A tryptophan sits on a strand of the target, large ribosomal subunit protein uL14 from Thermoproteota, where its backbone is free to pair with a strand of a 64-residue minibinder.

Target sequence: MAKRGGPRTVGVPWRFHLTPGIFMNSLVNVADNSGAKVVKVIGVVGHYSKNVHRRIPGVSVGDMVVVSVQEGKPEMRKQILRAIVVRQRRPFRRPDGTWVAFEDNAVVIVTEEGQVKGTEVHGPVAMEAAQRWPQVASIATMII

Starting binder sequence: MKYDILLPGYKLYTDPIEYEKNGYTIYEYKFKNEKDDDNYILTIDLLVDKDGKIKAVKIIEPPQ

This is the structural model for those sequences.
Amino acid sequence: MAKRGGPRTVGVPWRFHLTPGIFMNSLVNVADNSGAKVVKVIGVVGHYSKNVHRRIPGVSVGDMVVVSVQEGKPEMRKQILRAIVVRQRRPFRRPDGTWVAFEDNAVVIVTEEGQVKGTEVHGPVAMEAAQRWPQVASIATMII
Amino acid sequence: MKYDILLPGYKLYTDPIEYEKNGYTIYEYKFKNEKDDDNYILTIDLLVDKDGKIKAVKIIEPPQ
Repeated sequence: MAKRGGPRTVGVPWRFHLTPGIFMNSLVNVADNSGAKVVKVIGVVGHYSKNVHRRIPGVSVGDMVVVSVQEGKPEMRKQILRAIVVRQRRPFRRPDGTWVAFEDNAVVIVTEEGQVKGTEVHGPVAMEAAQRWPQVASIATMII
Repeated sequence: MKYDILLPGYKLYTDPIEYEKNGYTIYEYKFKNEKDDDNYILTIDLLVDKDGKIKAVKIIEPPQ
């Protein structure tokens, strides 16, 4: 109600389809201490569709993406790097029927082989990213 | 209680549980459908950091 229905209110499923996902040119946070703070998604590694014009290419937790550094240490700005998506705002459903949504969209910076550049991840990491990328799991403090 | 969950057509089934893990607090709420649904218990977990900010939400539906 008006007295108690503040911004801390959690909606049930009808809101899940209104949250935009991560797509090309999305700005996402960097959750690690690599020196980058905000990056732009410019590619998705290993995903290709013949009919890309008919779909917006989607990105989800656990994907490796190609990013351009938009904010961070001066030496990192404008660099093109690889990253692993560790959080997404758009809810996703797990095989057991659980829905998960994170507060923000976030990545961690990695090499082309998936080796992390930072030593620490701030905030939770999706289980999907940690299971697929052991190096991401090794620097995660909370996997959900 | 720190968080109000507005879930039309449902009411709290049991008292909320809270516990801590790795510097986060997890608040678990269980809701039952007010339409007298026998076995539909909806569980909502909130992952909350030390500053009280919600970092993630899980919604756990009953088995199908």

Every structure and every effect on binding described here is computed, and none is measured.

In the starting design, our first lead, the binder's fifth strand runs alongside that tryptophan, Trp99. Binder Lys55, Val57 and Ile59 form backbone hydrogen bonds with target Glu103, Ala101 and Trp99, respectively, with salt bridges at either end. Binder Lys21, Asn22, Tyr24 and Leu47 gather around target Met142, and the N-terminal loops of the two proteins touch. All mutations below are in the binder.

D4W with A56I is predicted to impair binding severely. In the current lead, binder Asp4 only grazes the target's N-terminal loop, while Ala56 rests against target Phe102. A branched isoleucine may crowd the paired strands, but the design has no reliable placement, and the bulky tryptophan could also be responsible.

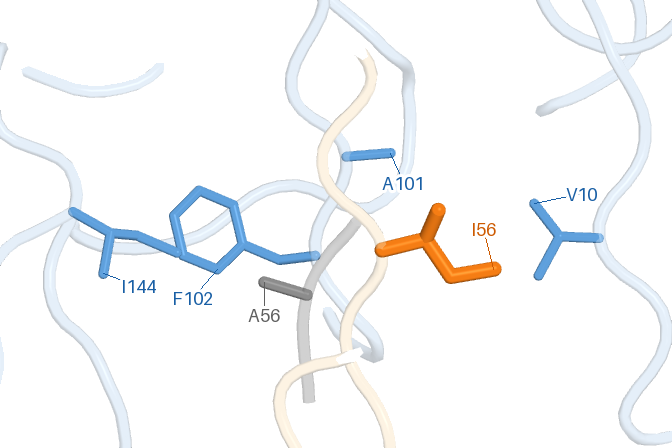
A56I laid onto the lead's pose near target Val10, Ala101 and Phe102, with the old side chain gray, the new one orange and target residues blue. Here and below, any dashes link polar atoms that lie close in one sampled model; the text counts only contacts that most of the models share.

With A56L and K58F, the modelled interaction gets much weaker. Binder Lys58 normally lies across target Thr98 and Val100, close to the like-charged Arg94. Removing that charge seems reasonable, but both mutations add bulk to the pairing strand, which may be why no convincing complex emerges.

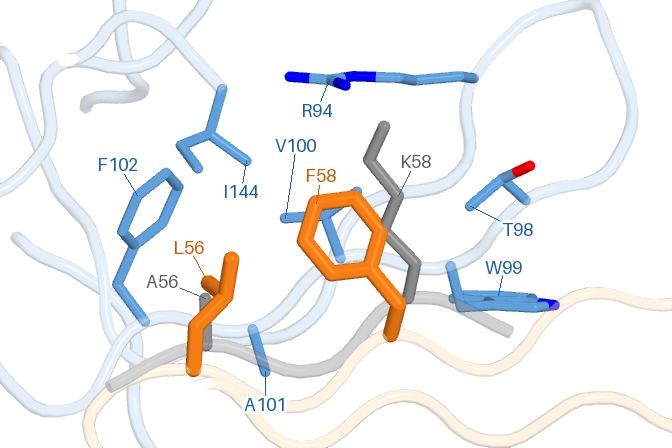
K58F and A56L beside target Arg94, Thr98, Val100 and Phe102.

L46Y and L47I, on the fourth strand, leave predicted binding about the same, so the lead stays. Binder Leu47 reaches target Pro124, Met142 and Ile144, whereas isoleucine keeps only Ile144, and the new Tyr46 finds no steady partner. The binder shifts and sheds some other contacts, but its Tyr24 gains target Pro124 and its Lys58 gains target Ile144, perhaps balancing the losses.

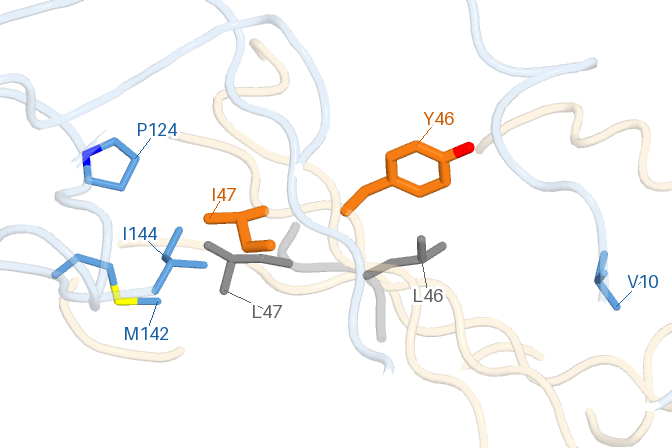
L47I and L46Y with target Val10, Pro124, Met142 and Ile144.

The combination of Y3Q, K53H, A56V and K58T is computed to be strongly unfavorable. It removes the binder's Tyr3 ring from target Arg8 and the lysine whose charge pairs with target Glu103 from position 53, while again enlarging Ala56. The resulting arrangement is too uncertain to separate these effects.

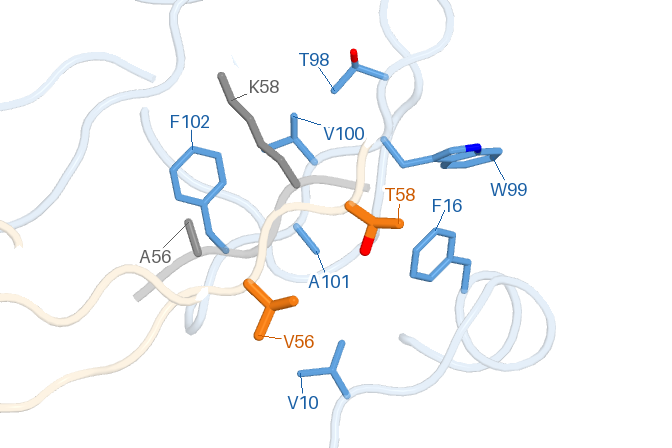
K58T and A56V laid onto the lead's pose near target Thr98, Val100 and Phe102.

Y3F, Y24R, I44A and E61D together greatly weaken the modelled interaction. Arginine puts a charge where binder Tyr24 covers the nonpolar target Met142, and aspartate shortens the side chain that reaches target Arg93. Binder Ile44 hardly meets the target, so trimming it may matter more to the binder's own fold. Without a dependable pose, these remain guesses.

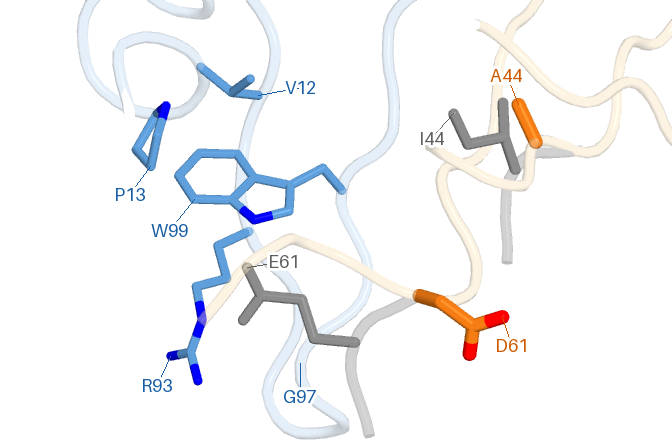
E61D and I44A with target Val12, Arg93 and Trp99.

A design carrying D4K, D45Y, A56G and K58I is predicted to impair binding sharply. Glycine removes the methyl group that meets target Phe102 and generally destabilizes strands, while binder Asp4 and Asp45 have little contact to lose. The binder cannot be placed with confidence. Shrinking Ala56 thus fares as poorly as enlarging it, though always alongside other mutations.

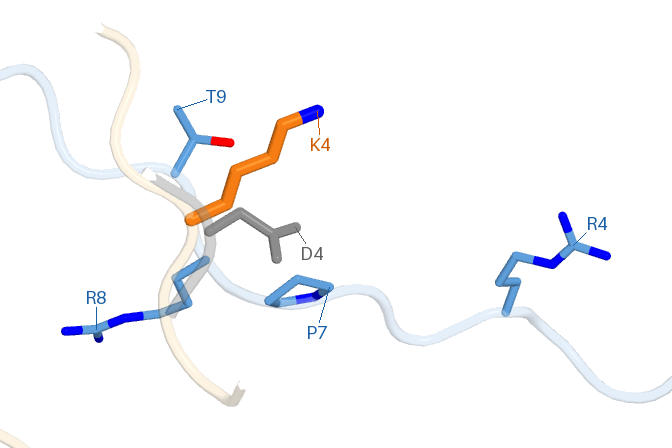
D4K near target Arg4, Pro7, Arg8 and Thr9.

For K2L, L6Q, L46F and I59A, the computed effect is very unfavorable. Binder Ala59 keeps the backbone bond to target Trp99 but loses the isoleucine's contact with target Phe16. Binder Gln6 lets go of target Thr9, and as the pose moves, binder Tyr3 leaves target Arg8. Positions 2 and 46 make no lasting contact. Backbone pairing apparently needs support from side chains.

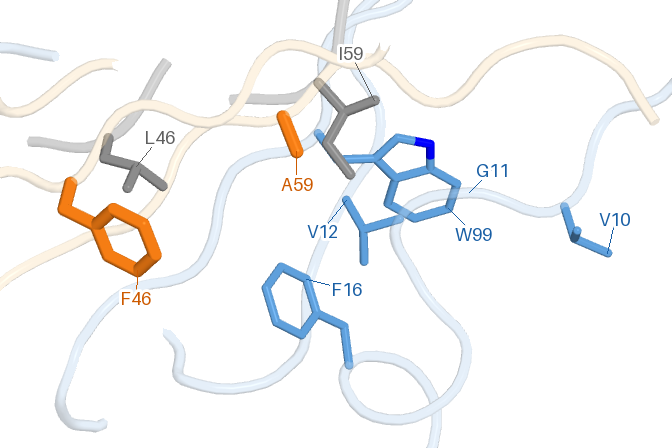
I59A and L46F with target Val10, Val12, Phe16 and Trp99.

Introducing Y3L, K21E, N22I and E61D makes the modelled interaction far weaker. Binder Glu21 still touches target Met142, and Asp61 still pairs with target Arg93, so the shorter acid can reach after all. The likelier costs are that binder Leu3 misses target Arg8, and that Ile22 loses both the asparagine's hydrogen bond to the target Thr141 backbone and its contact with Met142.

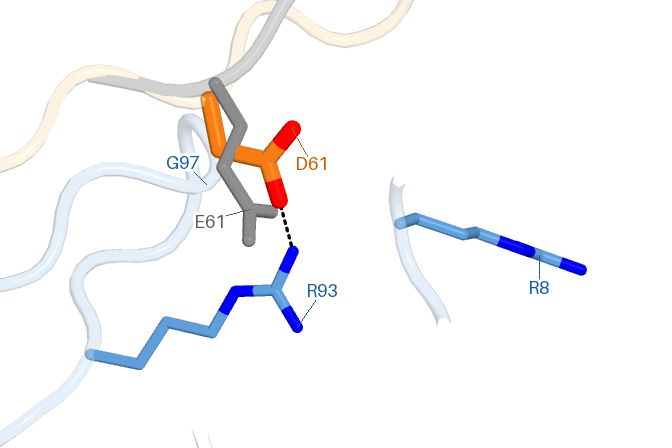
E61D near target Arg93 and Gly97, with the old binder laid onto the new pose.

P8Q, L46M, I54E and K58E are predicted to impair binding heavily. A glutamate at 58 might be expected to attract target Arg94, yet no trustworthy pose results. The other mutated positions have little or no target contact in the lead, so the contacts do not explain this outcome well.

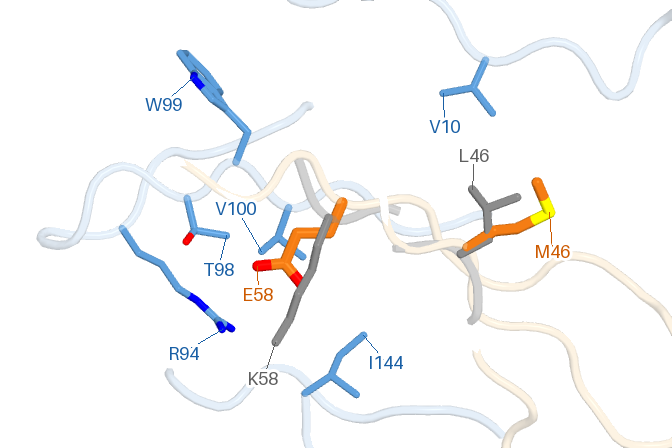
K58E and L46M laid onto the lead's pose near target Val10, Arg94, Thr98 and Val100.

The set Y3D, N22Y, Y24T and V57I is computed to be highly unfavorable. Binder Val57 bonds to target Ala101 through its backbone, which isoleucine could also do. Stripping the aromatic rings from target Arg8 and Met142 and replacing the hydrogen-bonding binder Asn22 look more costly, although the new contacts cannot be read reliably.

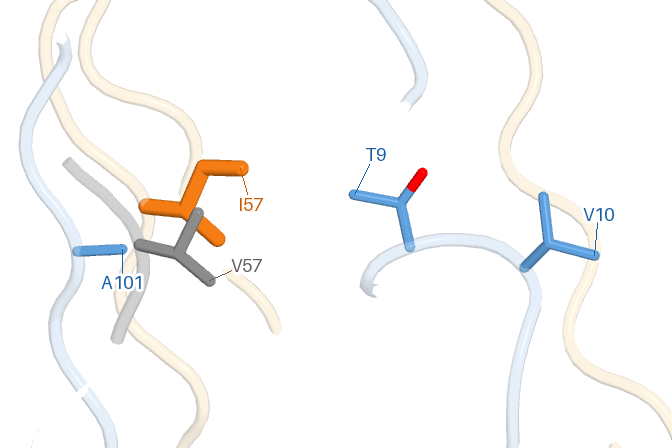
V57I with target Thr9, Val10 and Ala101.

With K2F, Y3A, Y24I and I59Q, the modelled interaction weakens drastically. The same binder tyrosines are lost, and a polar glutamine replaces the isoleucine lying against target Phe16. Less nonpolar packing is a plausible cause, but the binder's position is again unresolved.

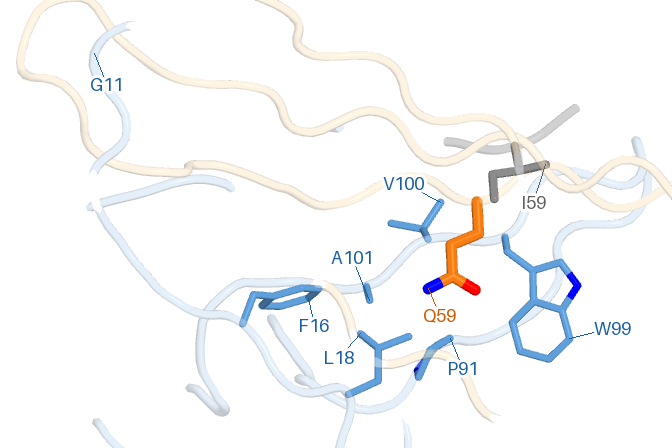
I59Q among target Phe16, Leu18, Pro91 and Trp99.

L46I with I59L is predicted to impair binding, though less drastically. Binder Leu59 retains the backbone bond but lies against target Pro13 and Trp99 instead of Phe16. Binder Ile46 has no steady contact, and its neighbor Leu47 loses target Met142. Both mutations merely move a branch point, which suggests that shape matters here as well as hydrophobicity.

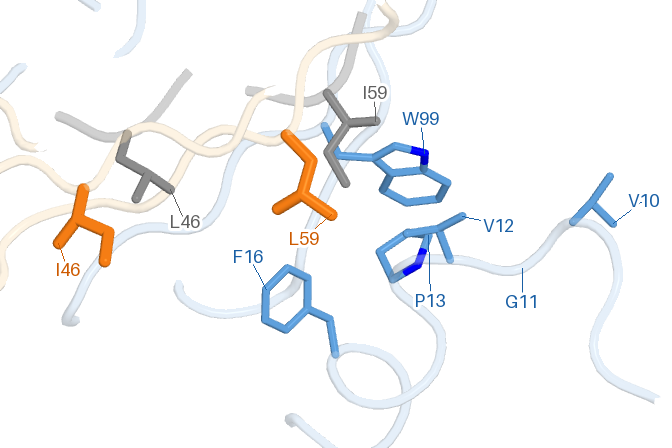
I59L and L46I with target Val10, Pro13, Phe16 and Trp99.

Together, D4K, L6D, D45L and K55Y are computed to be markedly unfavorable. Binder residues 2, 4 and 6 gain backbone hydrogen bonds along target Arg8 and Val10, while Leu45 stays out of contact. Binder Tyr55 keeps its backbone bond to target Glu103 and touches Arg87, Gly123 and Pro124, but it cannot form the lysine's salt bridge to Glu103. That loss may outweigh the gains, so added contacts alone are a poor guide.

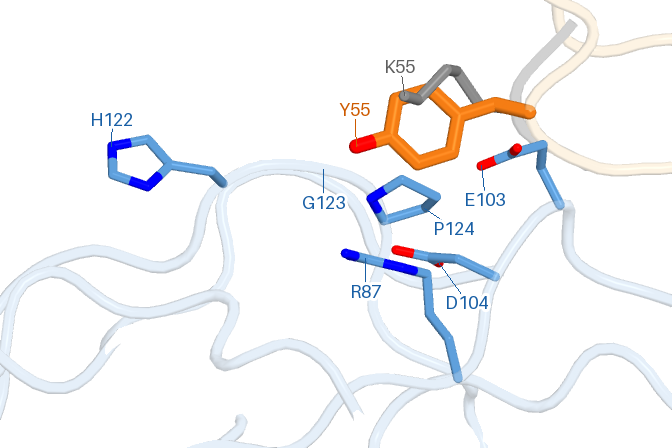
K55Y with target Arg87, Glu103, Gly123 and Pro124.

With L6P and D37K, the modelled interaction gets stronger, and this design becomes the current lead. The contacts do not explain why: neither new loop residue holds the target steadily, and the shifted binder loses the contacts of position 6 with target Thr9 and of Tyr3 with target Arg8. Proline may stiffen the loop, or the charge reversal may act indirectly. Both mutations carry forward.

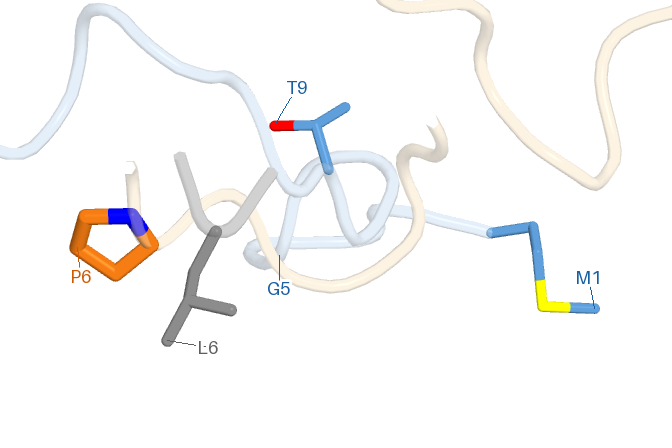
L6P near target Met1, Gly5 and Thr9.

Adding L7I, Y24L, I59F and E61W to this lead is predicted to impair binding greatly. Binder Ile7 reaches target Val12 and Trp14, and binder Leu24 adds target Ile144. However, binder Phe59 trades target Val12 and Phe16 for Pro13, Pro91 and Trp99, while Trp61 gives up the salt bridge to target Arg93 to lie on Pro13, Trp14 and Phe16. Binder Lys21 and Asn22 also slip off target Met142. The large rings may pull the binder away from a better fit.

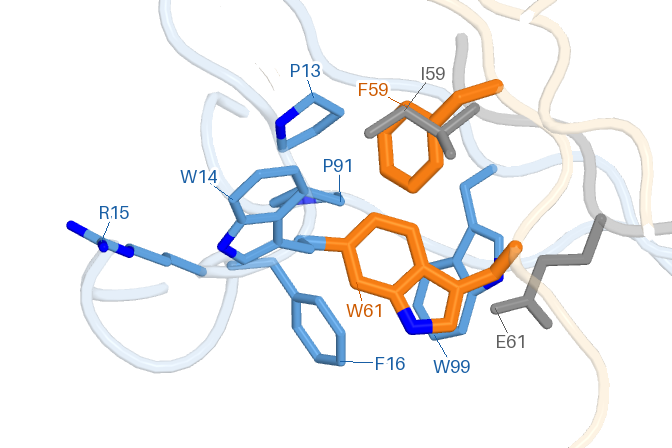
I59F and E61W near target Pro13, Trp14, Phe16 and Trp99, with the old binder laid onto the new pose.

Adding K2P, D4E, K58L and I60T to the same lead is predicted to improve binding, and all four are kept. Binder Leu58 covers target Thr98 and Val100 without placing a positive charge beside Arg94, and binder Thr60 hydrogen-bonds to Thr98, which the isoleucine only brushed. The previously unengaged positions 2 and 4 now bond through their backbones, Pro2 to target Arg8 and Glu4 to target Arg8 and Val10. Binder Tyr3 and Pro6 settle onto that same loop, although Leu47 loses target Met142. No single mutation can take the credit.

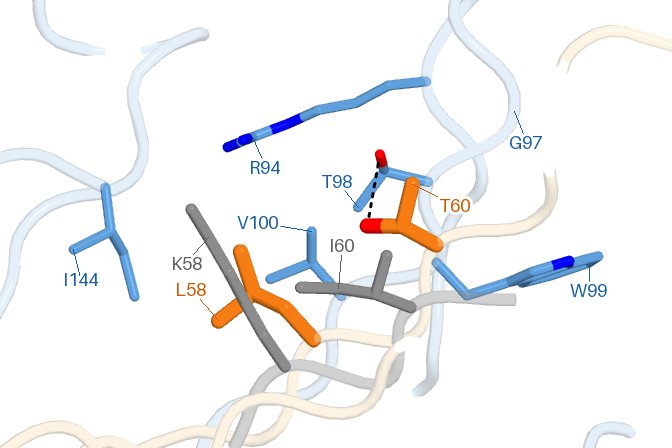
K58L and I60T with target Arg94, Thr98, Trp99 and Val100.

This design is the best overall, with a confidently modelled interface and better predicted binding than the start. It carries K2P, D4E, L6P, D37K, K58L and I60T.

Final binder sequence: MPYEIPLPGYKLYTDPIEYEKNGYTIYEYKFKNEKDKDNYILTIDLLVDKDGKIKAVLITEPPQ

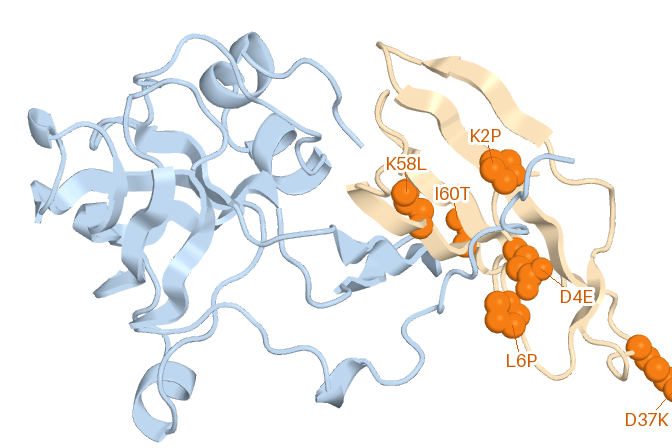
The whole final complex, with the target pale blue, the binder pale orange and side chains that differ from the start shown as orange spheres.

The predictions favor a binder strand paired with target Trp99, Ala101 and Glu103. Along it, they favor a small alanine at binder position 56 against target Phe102 and an isoleucine at 59 near target Val12. Leucine at 58 and a hydrogen-bonding threonine at 60 appear to suit the surface around target Thr98. Lysines at binder positions 53 and 55 complement target Glu103. An acid at 61 is retained too, although its salt bridge is not among the final contacts.

Beside that strand, the favored designs keep binder Lys21, Asn22 and Tyr24 around target Met142, and an aliphatic residue at 47 on target Ile144. The binder's N-terminal loop, with tyrosine at 3, can add backbone pairing to target Arg8 and Val10, though that pairing alone does not ensure a predicted gain. The predictions argue against resizing binder Ala56, replacing Ile59 or Tyr24, and trading salt bridges for aromatic bulk. Because every design changes several residues at once, each of these preferences is an inference from combinations.